The target is an HD-GYP domain-containing protein from Bacillaceae. Its site combines helices and loops, with charged side chains interspersed among aromatic and aliphatic ones.

Target sequence: MKIYIDQLEEGCILSKHIVSASNKLLACKNTVVSRHIKEALQAFLINEVEVESVLEDGKVFQPSYILDEKQKVKEEKVEIEHKKSFNQLYNDTVLSYKRLYMGWQAGALIDITKVRQVILPLVSKLEGHEEEILKLYLYSKQEEYIYHHSVSVALLSAFLAKKLEYKQGDINQIALTGLLCDCGMAKISPNIMTKKVTLTEREYKDIKQHPIHSYNLLKNIMTIKEGVKMGVLQHHERIDSSGYPIGVKGEQLHPYSNIVALADTYQAMVTVRPYRSKQSPFKVLEQIIQDDFGKFDLKVVNELKKALIKFSAGTLVKISNGLEAEIVFVDEQYPTRPIIRSAQTGEIISLKNKSELFIEELI

The starting design is an 81-residue minibinder: VTVSPDDTIPEILWKFMTPDERRIMLAAADGPRLNNAALDVLRRAHRRARKVHGLDYSDFLNSETPEQLLAFFEVIRGLRQ

Backbone model:
Amino acid sequence: MKIYIDQLEEGCILSKHIVSASNKLLACKNTVVSRHIKEALQAFLINEVEVESVLEDGKVFQPSYILDEKQKVKEEKVEIEHKKSFNQLYNDTVLSYKRLYMGWQAGALIDITKVRQVILPLVSKLEGHEEEILKLYLYSKQEEYIYHHSVSVALLSAFLAKKLEYKQGDINQIALTGLLCDCGMAKISPNIMTKKVTLTEREYKDIKQHPIHSYNLLKNIMTIKEGVKMGVLQHHERIDSSGYPIGVKGEQLHPYSNIVALADTYQAMVTVRPYRSKQSPFKVLEQIIQDDFGKFDLKVVNELKKALIKFSAGTLVKISNGLEAEIVFVDEQYPTRPIIRSAQTGEIISLKNKSELFIEELI
Amino acid sequence: VTVSPDDTIPEILWKFMTPDERRIMLAAADGPRLNNAALDVLRRAHRRARKVHGLDYSDFLNSETPEQLLAFFEVIRGLRQ
Repeated sequence: MKIYIDQLEEGCILSKHIVSASNKLLACKNTVVSRHIKEALQAFLINEVEVESVLEDGKVFQPSYILDEKQKVKEEKVEIEHKKSFNQLYNDTVLSYKRLYMGWQAGALIDITKVRQVILPLVSKLEGHEEEILKLYLYSKQEEYIYHHSVSVALLSAFLAKKLEYKQGDINQIALTGLLCDCGMAKISPNIMTKKVTLTEREYKDIKQHPIHSYNLLKNIMTIKEGVKMGVLQHHERIDSSGYPIGVKGEQLHPYSNIVALADTYQAMVTVRPYRSKQSPFKVLEQIIQDDFGKFDLKVVNELKKALIKFSAGTLVKISNGLEAEIVFVDEQYPTRPIIRSAQTGEIISLKNKSELFIEELI
Repeated sequence: VTVSPDDTIPEILWKFMTPDERRIMLAAADGPRLNNAALDVLRRAHRRARKVHGLDYSDFLNSETPEQLLAFFEVIRGLRQ
């Protein structure tokens, strides 16, 4: 029977060999699963395994869900397979992008054909995965942050482009722009990134030149559209001309950069990192609207806002007073002040009327 | 408020904090993480830095590595006096 890796128990018997993405044998058929083997399979991002219907002790193995059964699992199994396929493809994409990025650090030129092969299969899965795309920040890990961020920006940019009714060809180009916008960072020594040194004002001004370095890695690649190259160069430019490296006016910005600029900023702000309390997507959205007013294309900001509100009802939250609650309704004019239901009492509370309270985090 | 090119970003933001905000930042730097109260202080100080001197550190503050954040804490602790 075929099951998800999280259902795998000690004493399960593998019914097939398990190989890595590089075709390396990880576990043999008939292996009895131990805790160490399960942890190793998870570390190699194995999401599905095939097991015998009996445990090593002869007891019947009864997982809560079997991937090969069809009847009672029509809609639910389709939903689970859909999510697992997307999550598996996302994780595979991050690993493949990491390999490309490491090649660039070692001096390899950017092979745009391989870049397309890495990202476009994932971009083709946008439909039906909108909520998952808005939550990609939950999967980022410290040691893999750069790779998760780049893939997440590509997906979020493609999602926003789709909501803005761009054609599929442009959606693919915007995804490439999002993936490649910081490719010039691959030329920065890893030792610089690990030093216990914060930046001076002078050093920060020098770092603001990195979009030019990213552009220079792409400029001579004739099979990359000019819009992608311009989007990469301009992804730190802002509508009010407060951006860098040039400070161009909003009317001179390529539309691809308008989308990627917001996606990059949002994703950076929501990403969970060590030594920093996580911020809710709604708090991040509020900061973008209030603190960064006039910096981003309002049509792009509005699509992000609508998407976050659409998937907000039923979300479990922790309030600043320790209350756990469920979001019931979000007013678009006050996206951080929803109507909530207390998990403890069932009481309905409007945060618009309780200015001392705020959503502290999503559960 | 005077800003030197050789000032670090935390030193610059510290110059835009009130005494109460500085106490909040020191408490966070002495603790395990940049908590929500300290993040709000940073936002306010950064808003002032942008308004008064046009200093925009949004991309740095949004993209700090764990190593950069630990270094941020070391600088804040050094400003106690």

All structures and effects on binding described here are computed, not measured. Each candidate is made from, and compared with, the baseline, meaning the best design so far. Mutations are always in the binder, and residues numbered above 81 belong to the target.

Problem: Binder loop residue Asp56 forms a salt bridge with target Lys295. What does D56I do?

Solution: It is expected to hurt badly, and no reliable bound arrangement emerges. Isoleucine cannot pair with lysine, and its branched side chain may also suit this loop poorly.

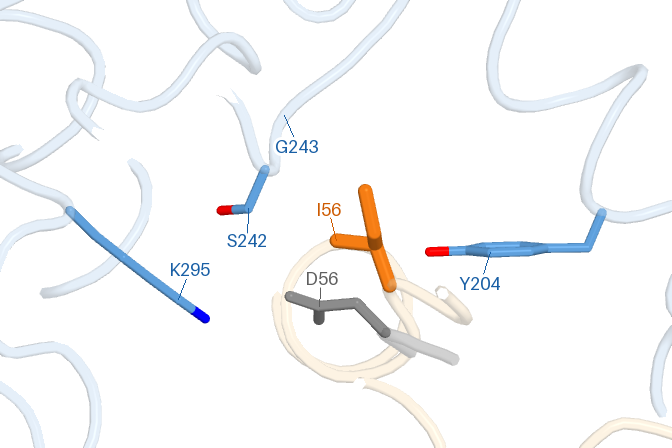
D56I near target Tyr204, Ser242 and Lys295, with the old side chain gray, the new one orange and target residues blue. Throughout, dashed lines are the polar contacts of just the one model drawn; the text follows the consensus of the predictions, so the two can differ.

Problem: Binder Arg50, in helix 3, hydrogen-bonds to the backbone of target Asp291 and pairs with Asp292, close to the like-charged Lys295 that Asp56 engages. How do R50Y and D56S fare together?

Solution: The pair is expected to hurt. Tyr50 rests against target Ser242, Ser56 makes a backbone hydrogen bond to Lys208, and binder Asp59 loses its packing against Tyr244. The new contacts probably do not repay the lost salt bridges, though this candidate cannot separate the mutations.

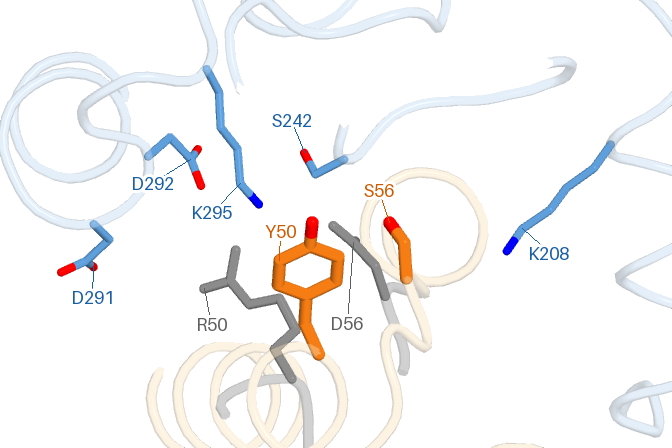
R50Y and D56S with target Lys208, Ser242, Asp291, Asp292 and Lys295.

Problem: Ala71, in binder helix 5, nestles against target Lys196, Val197 and Thr198. What follows from A71P?

Solution: Proline is expected to hurt. It keeps the same neighbours, but binder Pro5 loses its backbone hydrogen bond with Glu201 and its packing against Arg202. Lacking an amide hydrogen, proline may distort the helix and shift the binder.

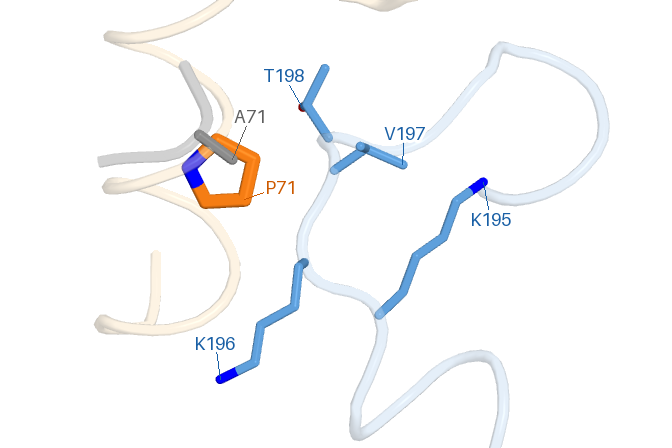
A71P beside target Lys196, Val197 and Thr198.

Problem: Leu61, in binder helix 4, makes a backbone hydrogen bond to target Arg276, while Pro66, in helix 5, lies against Pro274 and Tyr275. What is the effect of L61K with P66L?

Solution: This candidate is expected to hurt greatly, and the binder's placement becomes uncertain. A positive charge near Arg276 or the loss of a rigid proline at the start of a helix could be responsible.

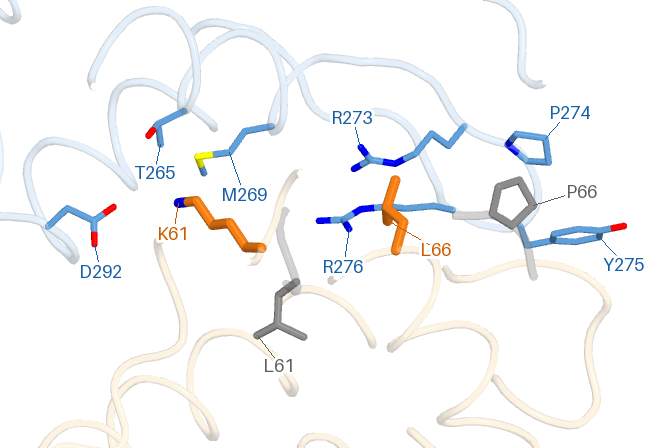
L61K and P66L laid onto the earlier design's pose, near target Pro274, Tyr275 and Arg276.

Problem: Ile9, in binder helix 1, shares a backbone hydrogen bond with target Leu199 and leans on Tyr204. Ser58, in helix 4, only grazes Asp292 and Lys295. What happens with I9V and S58Y?

Solution: Together they are expected to hurt severely. No dependable complex is predicted, so contacts cannot show whether the smaller valine, the larger tyrosine or both are at fault.

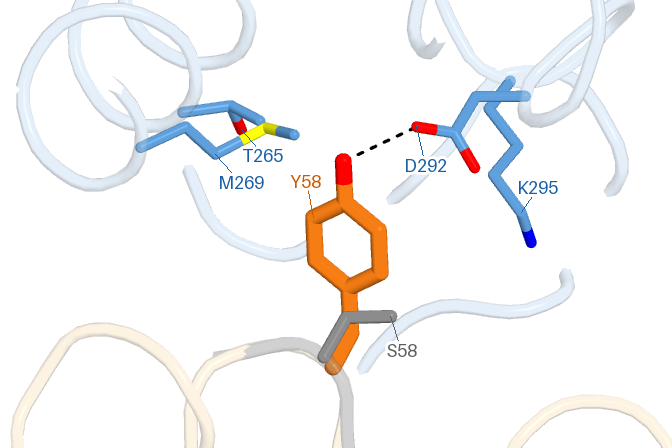
S58Y among target Thr265, Met269, Asp292 and Lys295.

Problem: Leu70, in binder helix 5, sits against target Tyr275. How does L70F compare?

Solution: The mutation is expected to hurt. Phe70 holds no consistent contact with the target, suggesting that a flat, rigid ring fits here less readily than leucine.

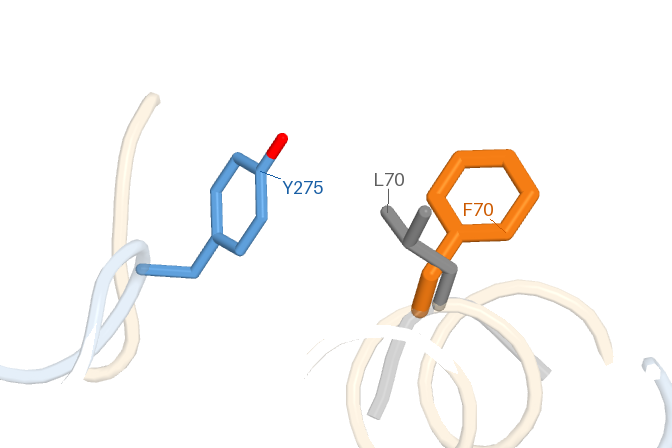
L70F next to target Tyr275.

Problem: What if the same binder Leu70, beside target Tyr275, undergoes L70W?

Solution: This too is expected to hurt, although Trp70 does reach Tyr275. Elsewhere, binder Arg43 trades proximity to Lys283 for proximity to Arg276, both like charges. The contacts offer no clear explanation, but both aromatic replacements suggest that leucine's size and shape fit better.

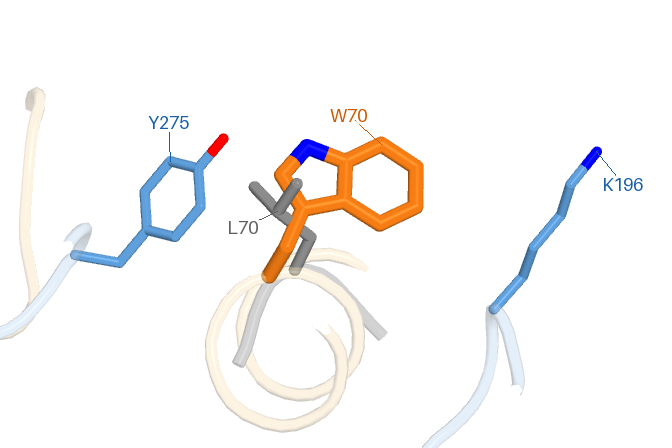
L70W with target Lys196 and Tyr275.

Problem: In binder helix 3, Leu39 touches target Arg276 and Gln279, and Arg43 rests on Gln287 near the like-charged Lys283. What do L39H and R43H bring?

Solution: They are expected to hurt. His39 hydrogen-bonds to Arg276 and Gln287 and still touches Gln279, but His43 hardly reaches Gln287 or Asp291. The added polar bonds may not offset the cost of shedding water and losing arginine's reach.

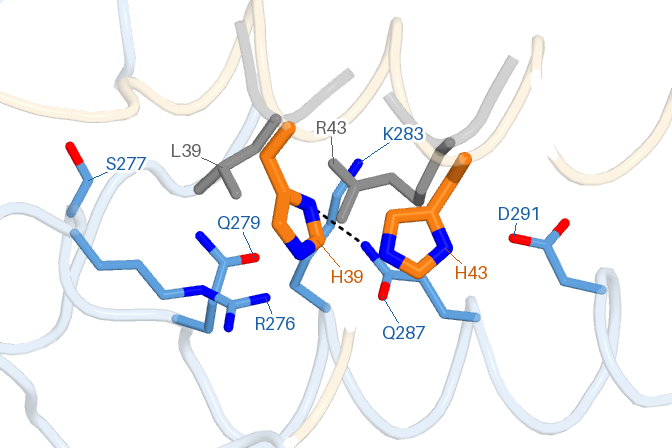
L39H and R43H facing target Arg276, Gln279, Lys283 and Gln287.

Problem: Binder Pro66 meets target Pro274 and Tyr275 at the start of helix 5. What does P66E change?

Solution: Glutamate is expected to hurt. It retains contact with Tyr275 but not Pro274, probably because a flexible, charged side chain matches these rings less well than compact proline.

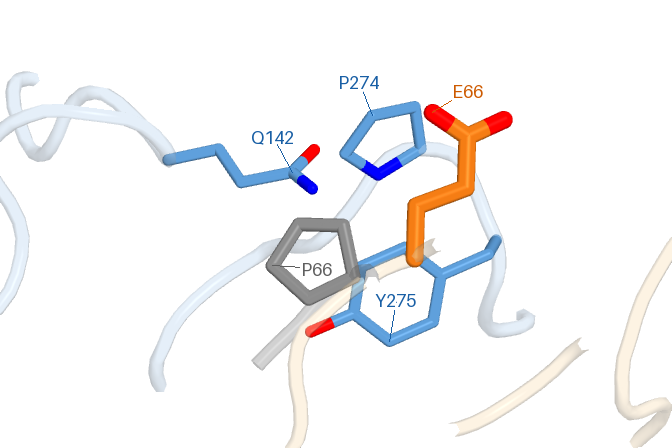
P66E near target Gln142, Pro274 and Tyr275.

Problem: Binder loop residue Arg33 lies along target Tyr275, Arg276 and Ser277. How does R33F fare?

Solution: It is expected to help, and this candidate becomes the baseline. Phe33 covers the same residues, and binder Leu34 gains packing against Arg276, while Leu39 loses its contacts with Arg276 and Gln279. Phenylalanine plausibly supplies a packing surface without placing a positive charge beside the target's arginine.

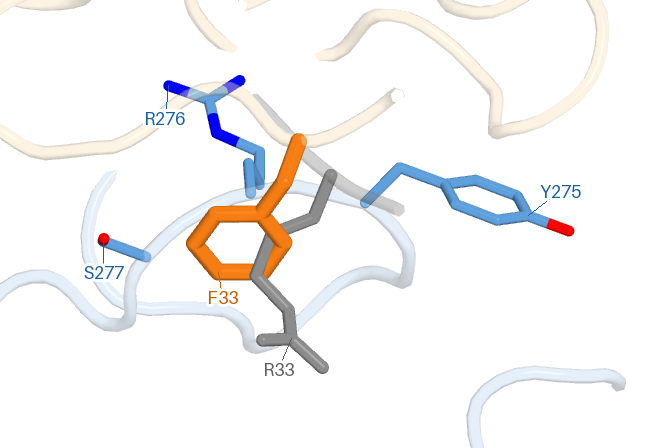
R33F alongside target Tyr275, Arg276 and Ser277.

Problem: In the baseline now carrying Phe33, binder Ser58 only brushes target Asp292 and Lys295. What does S58Y do alone?

Solution: The mutation is expected to hurt a great deal. Tyr58 reaches target Met269, but binder Pro10 loses contact with Thr198 and Arg43 loses a hydrogen bond to Gln287. With the surrounding residues unchanged, accommodating the ring seems to displace the binder for too little return.

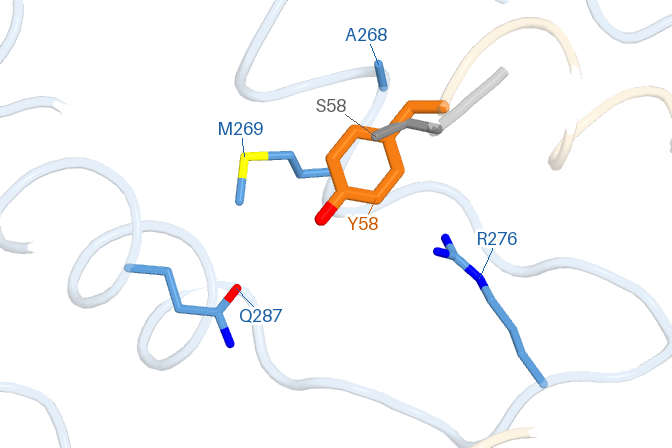
S58Y near target Ala268, Met269, Arg276 and Gln287, with the old binder laid onto the new pose.

Problem: Binder loop residue Pro5 has backbone hydrogen bonds with target Glu201 and Arg202 and rests against the latter. Asn62, in helix 4, touches Met269 and makes a backbone hydrogen bond to Arg273. What comes of P5Y plus N62R?

Solution: The combination is expected to hurt sharply, leaving no trustworthy placement for the binder. Removing proline may loosen the loop, and Arg62 may be repelled by Arg273, but neither effect is isolated.

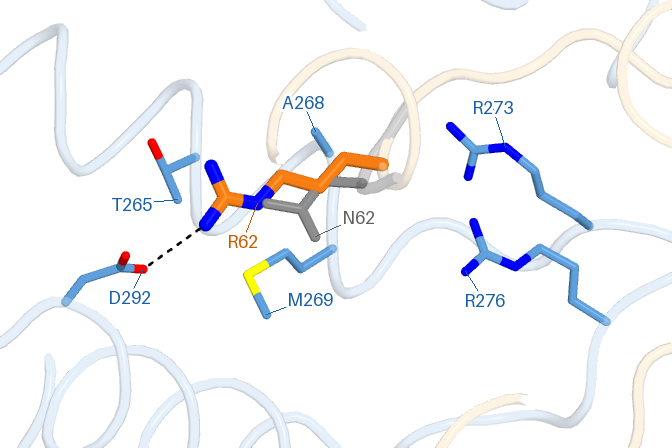
N62R among target Met269, Arg273 and Arg276.

Problem: Binder Arg50 still engages target Asp292 and the backbone of Asp291, near Lys295. What is the effect of R50Y by itself?

Solution: It is expected to make little difference, and the baseline stays. Tyr50 just skims target Ser242, while binder Asp56 gains a backbone hydrogen bond to Lys208. Relief from repulsion by Lys295 may balance the lost bonds. This points toward D56S as the liability in the earlier pair, although the baseline has since changed.

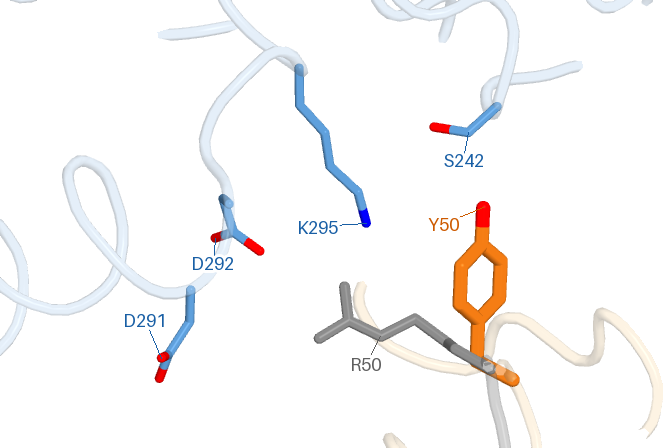
R50Y with target Ser242, Asp291, Asp292 and Lys295.

Problem: Asn36, in binder helix 3, hydrogen-bonds to target Gln279. Asp59, in helix 4, packs and hydrogen-bonds with His236 and Tyr244 and forms a salt bridge with Arg238. How do N36D and D59H perform?

Solution: They are expected to hurt heavily, and the prediction settles on no convincing complex. Disruption of the polar network around Asp59 is a plausible cause, though the new charge at position 36 may contribute.

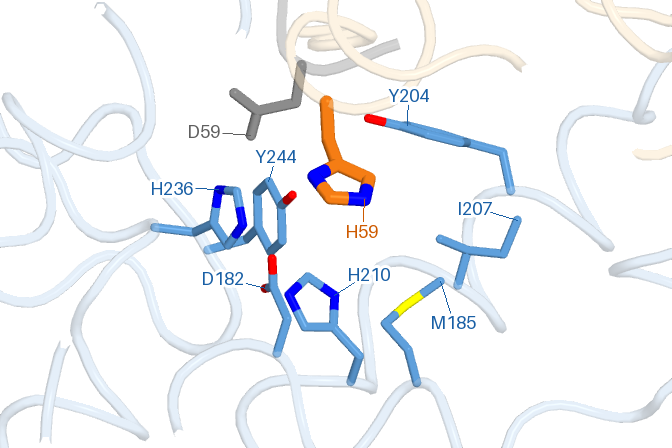
D59H near target Tyr204, His210, His236 and Tyr244.

Problem: Binder loop residue Leu34 pairs its backbone with target Tyr275 and Ser277 and touches Arg276, while Asp56 pairs with Lys295. What results from L34S with D56L?

Solution: This pair is expected to hurt badly, with no clear binding geometry. Serine offers less packing surface, and leucine cannot form a salt bridge. The resemblance to D56I suggests that losing aspartate could be enough, without clearing L34S.

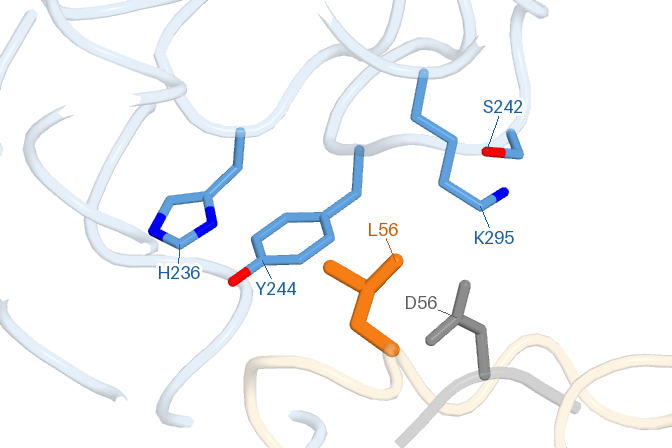
D56L beside target His236, Ser242, Tyr244 and Lys295.

Problem: In binder helix 4, Ser58 scarcely meets target Asp292 and Lys295, and Ser63 has only glancing contact with Tyr145, Ala268 and Arg273. What do S58Y and S63W do together?

Solution: They are expected to help greatly, and both join the baseline. Trp63 settles against target Ile146, Asp182, Met185 and Ile207, while Tyr58 lies against Thr265 and Met269 and hydrogen-bonds to Asp292. Binder Ile9 and Ile12 gain contacts with Thr200 and Glu201 respectively, although Pro5 loses part of its hold.

Since S58Y alone is expected to hurt the same baseline, adding S63W makes the difference. Its large ring probably anchors helix 4 on a mostly hydrophobic patch, in a position that also suits Tyr58. S63W is never tried alone, so whether it needs the tyrosine is unknown.

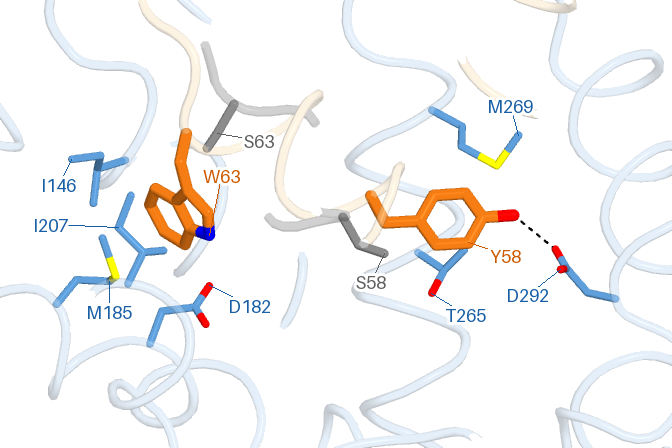
S58Y and S63W with target Ile146, Met185, Ile207, Met269 and Asp292, the old binder laid onto the new pose.

The best design overall carries R33F, S58Y and S63W. It has a confidently modelled interface and is predicted to be far better than the starting design.

Final sequence: VTVSPDDTIPEILWKFMTPDERRIMLAAADGPFLNNAALDVLRRAHRRARKVHGLDYYDFLNWETPEQLLAFFEVIRGLRQ

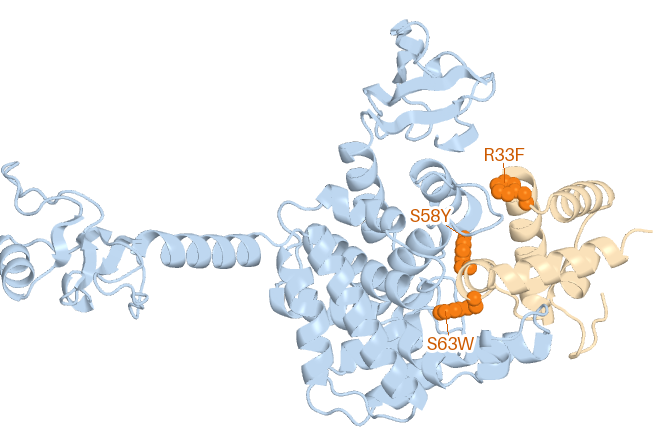
The whole final complex, with the target pale blue, the binder pale orange and the side chains changed by R33F, S58Y and S63W as orange spheres.

The predictions favor a binder whose helix 4 presents large aromatic side chains together: tryptophan at 63 for target Ile146, Met185 and Ile207, and tyrosine at 58 for Met269 and Asp292. Along the target loop from Pro274 to Ser277, they favor uncharged packing, with phenylalanine at binder position 33, proline at 66 and leucine at 70, alongside the backbone bonds of Leu34. The target stretch from Val197 to Tyr204 is met by small Ala71, hydrophobic Ile9 and backbone hydrogen bonds from the binder's first loop.

They also favor keeping binder Asp56 and, less certainly, Asp59. Every candidate replacing Asp56 is expected to hurt, although in the final complex it makes a backbone bond to target Tyr204 instead of its salt bridge, so its value may go beyond charge. Binder position 50 appears more tolerant.

The predictions disfavor hydrophobic replacements at binder position 56, aromatic rings at 70, glutamate at 66, proline at 71, paired histidines at 39 and 43, and tyrosine at 58 without tryptophan at 63.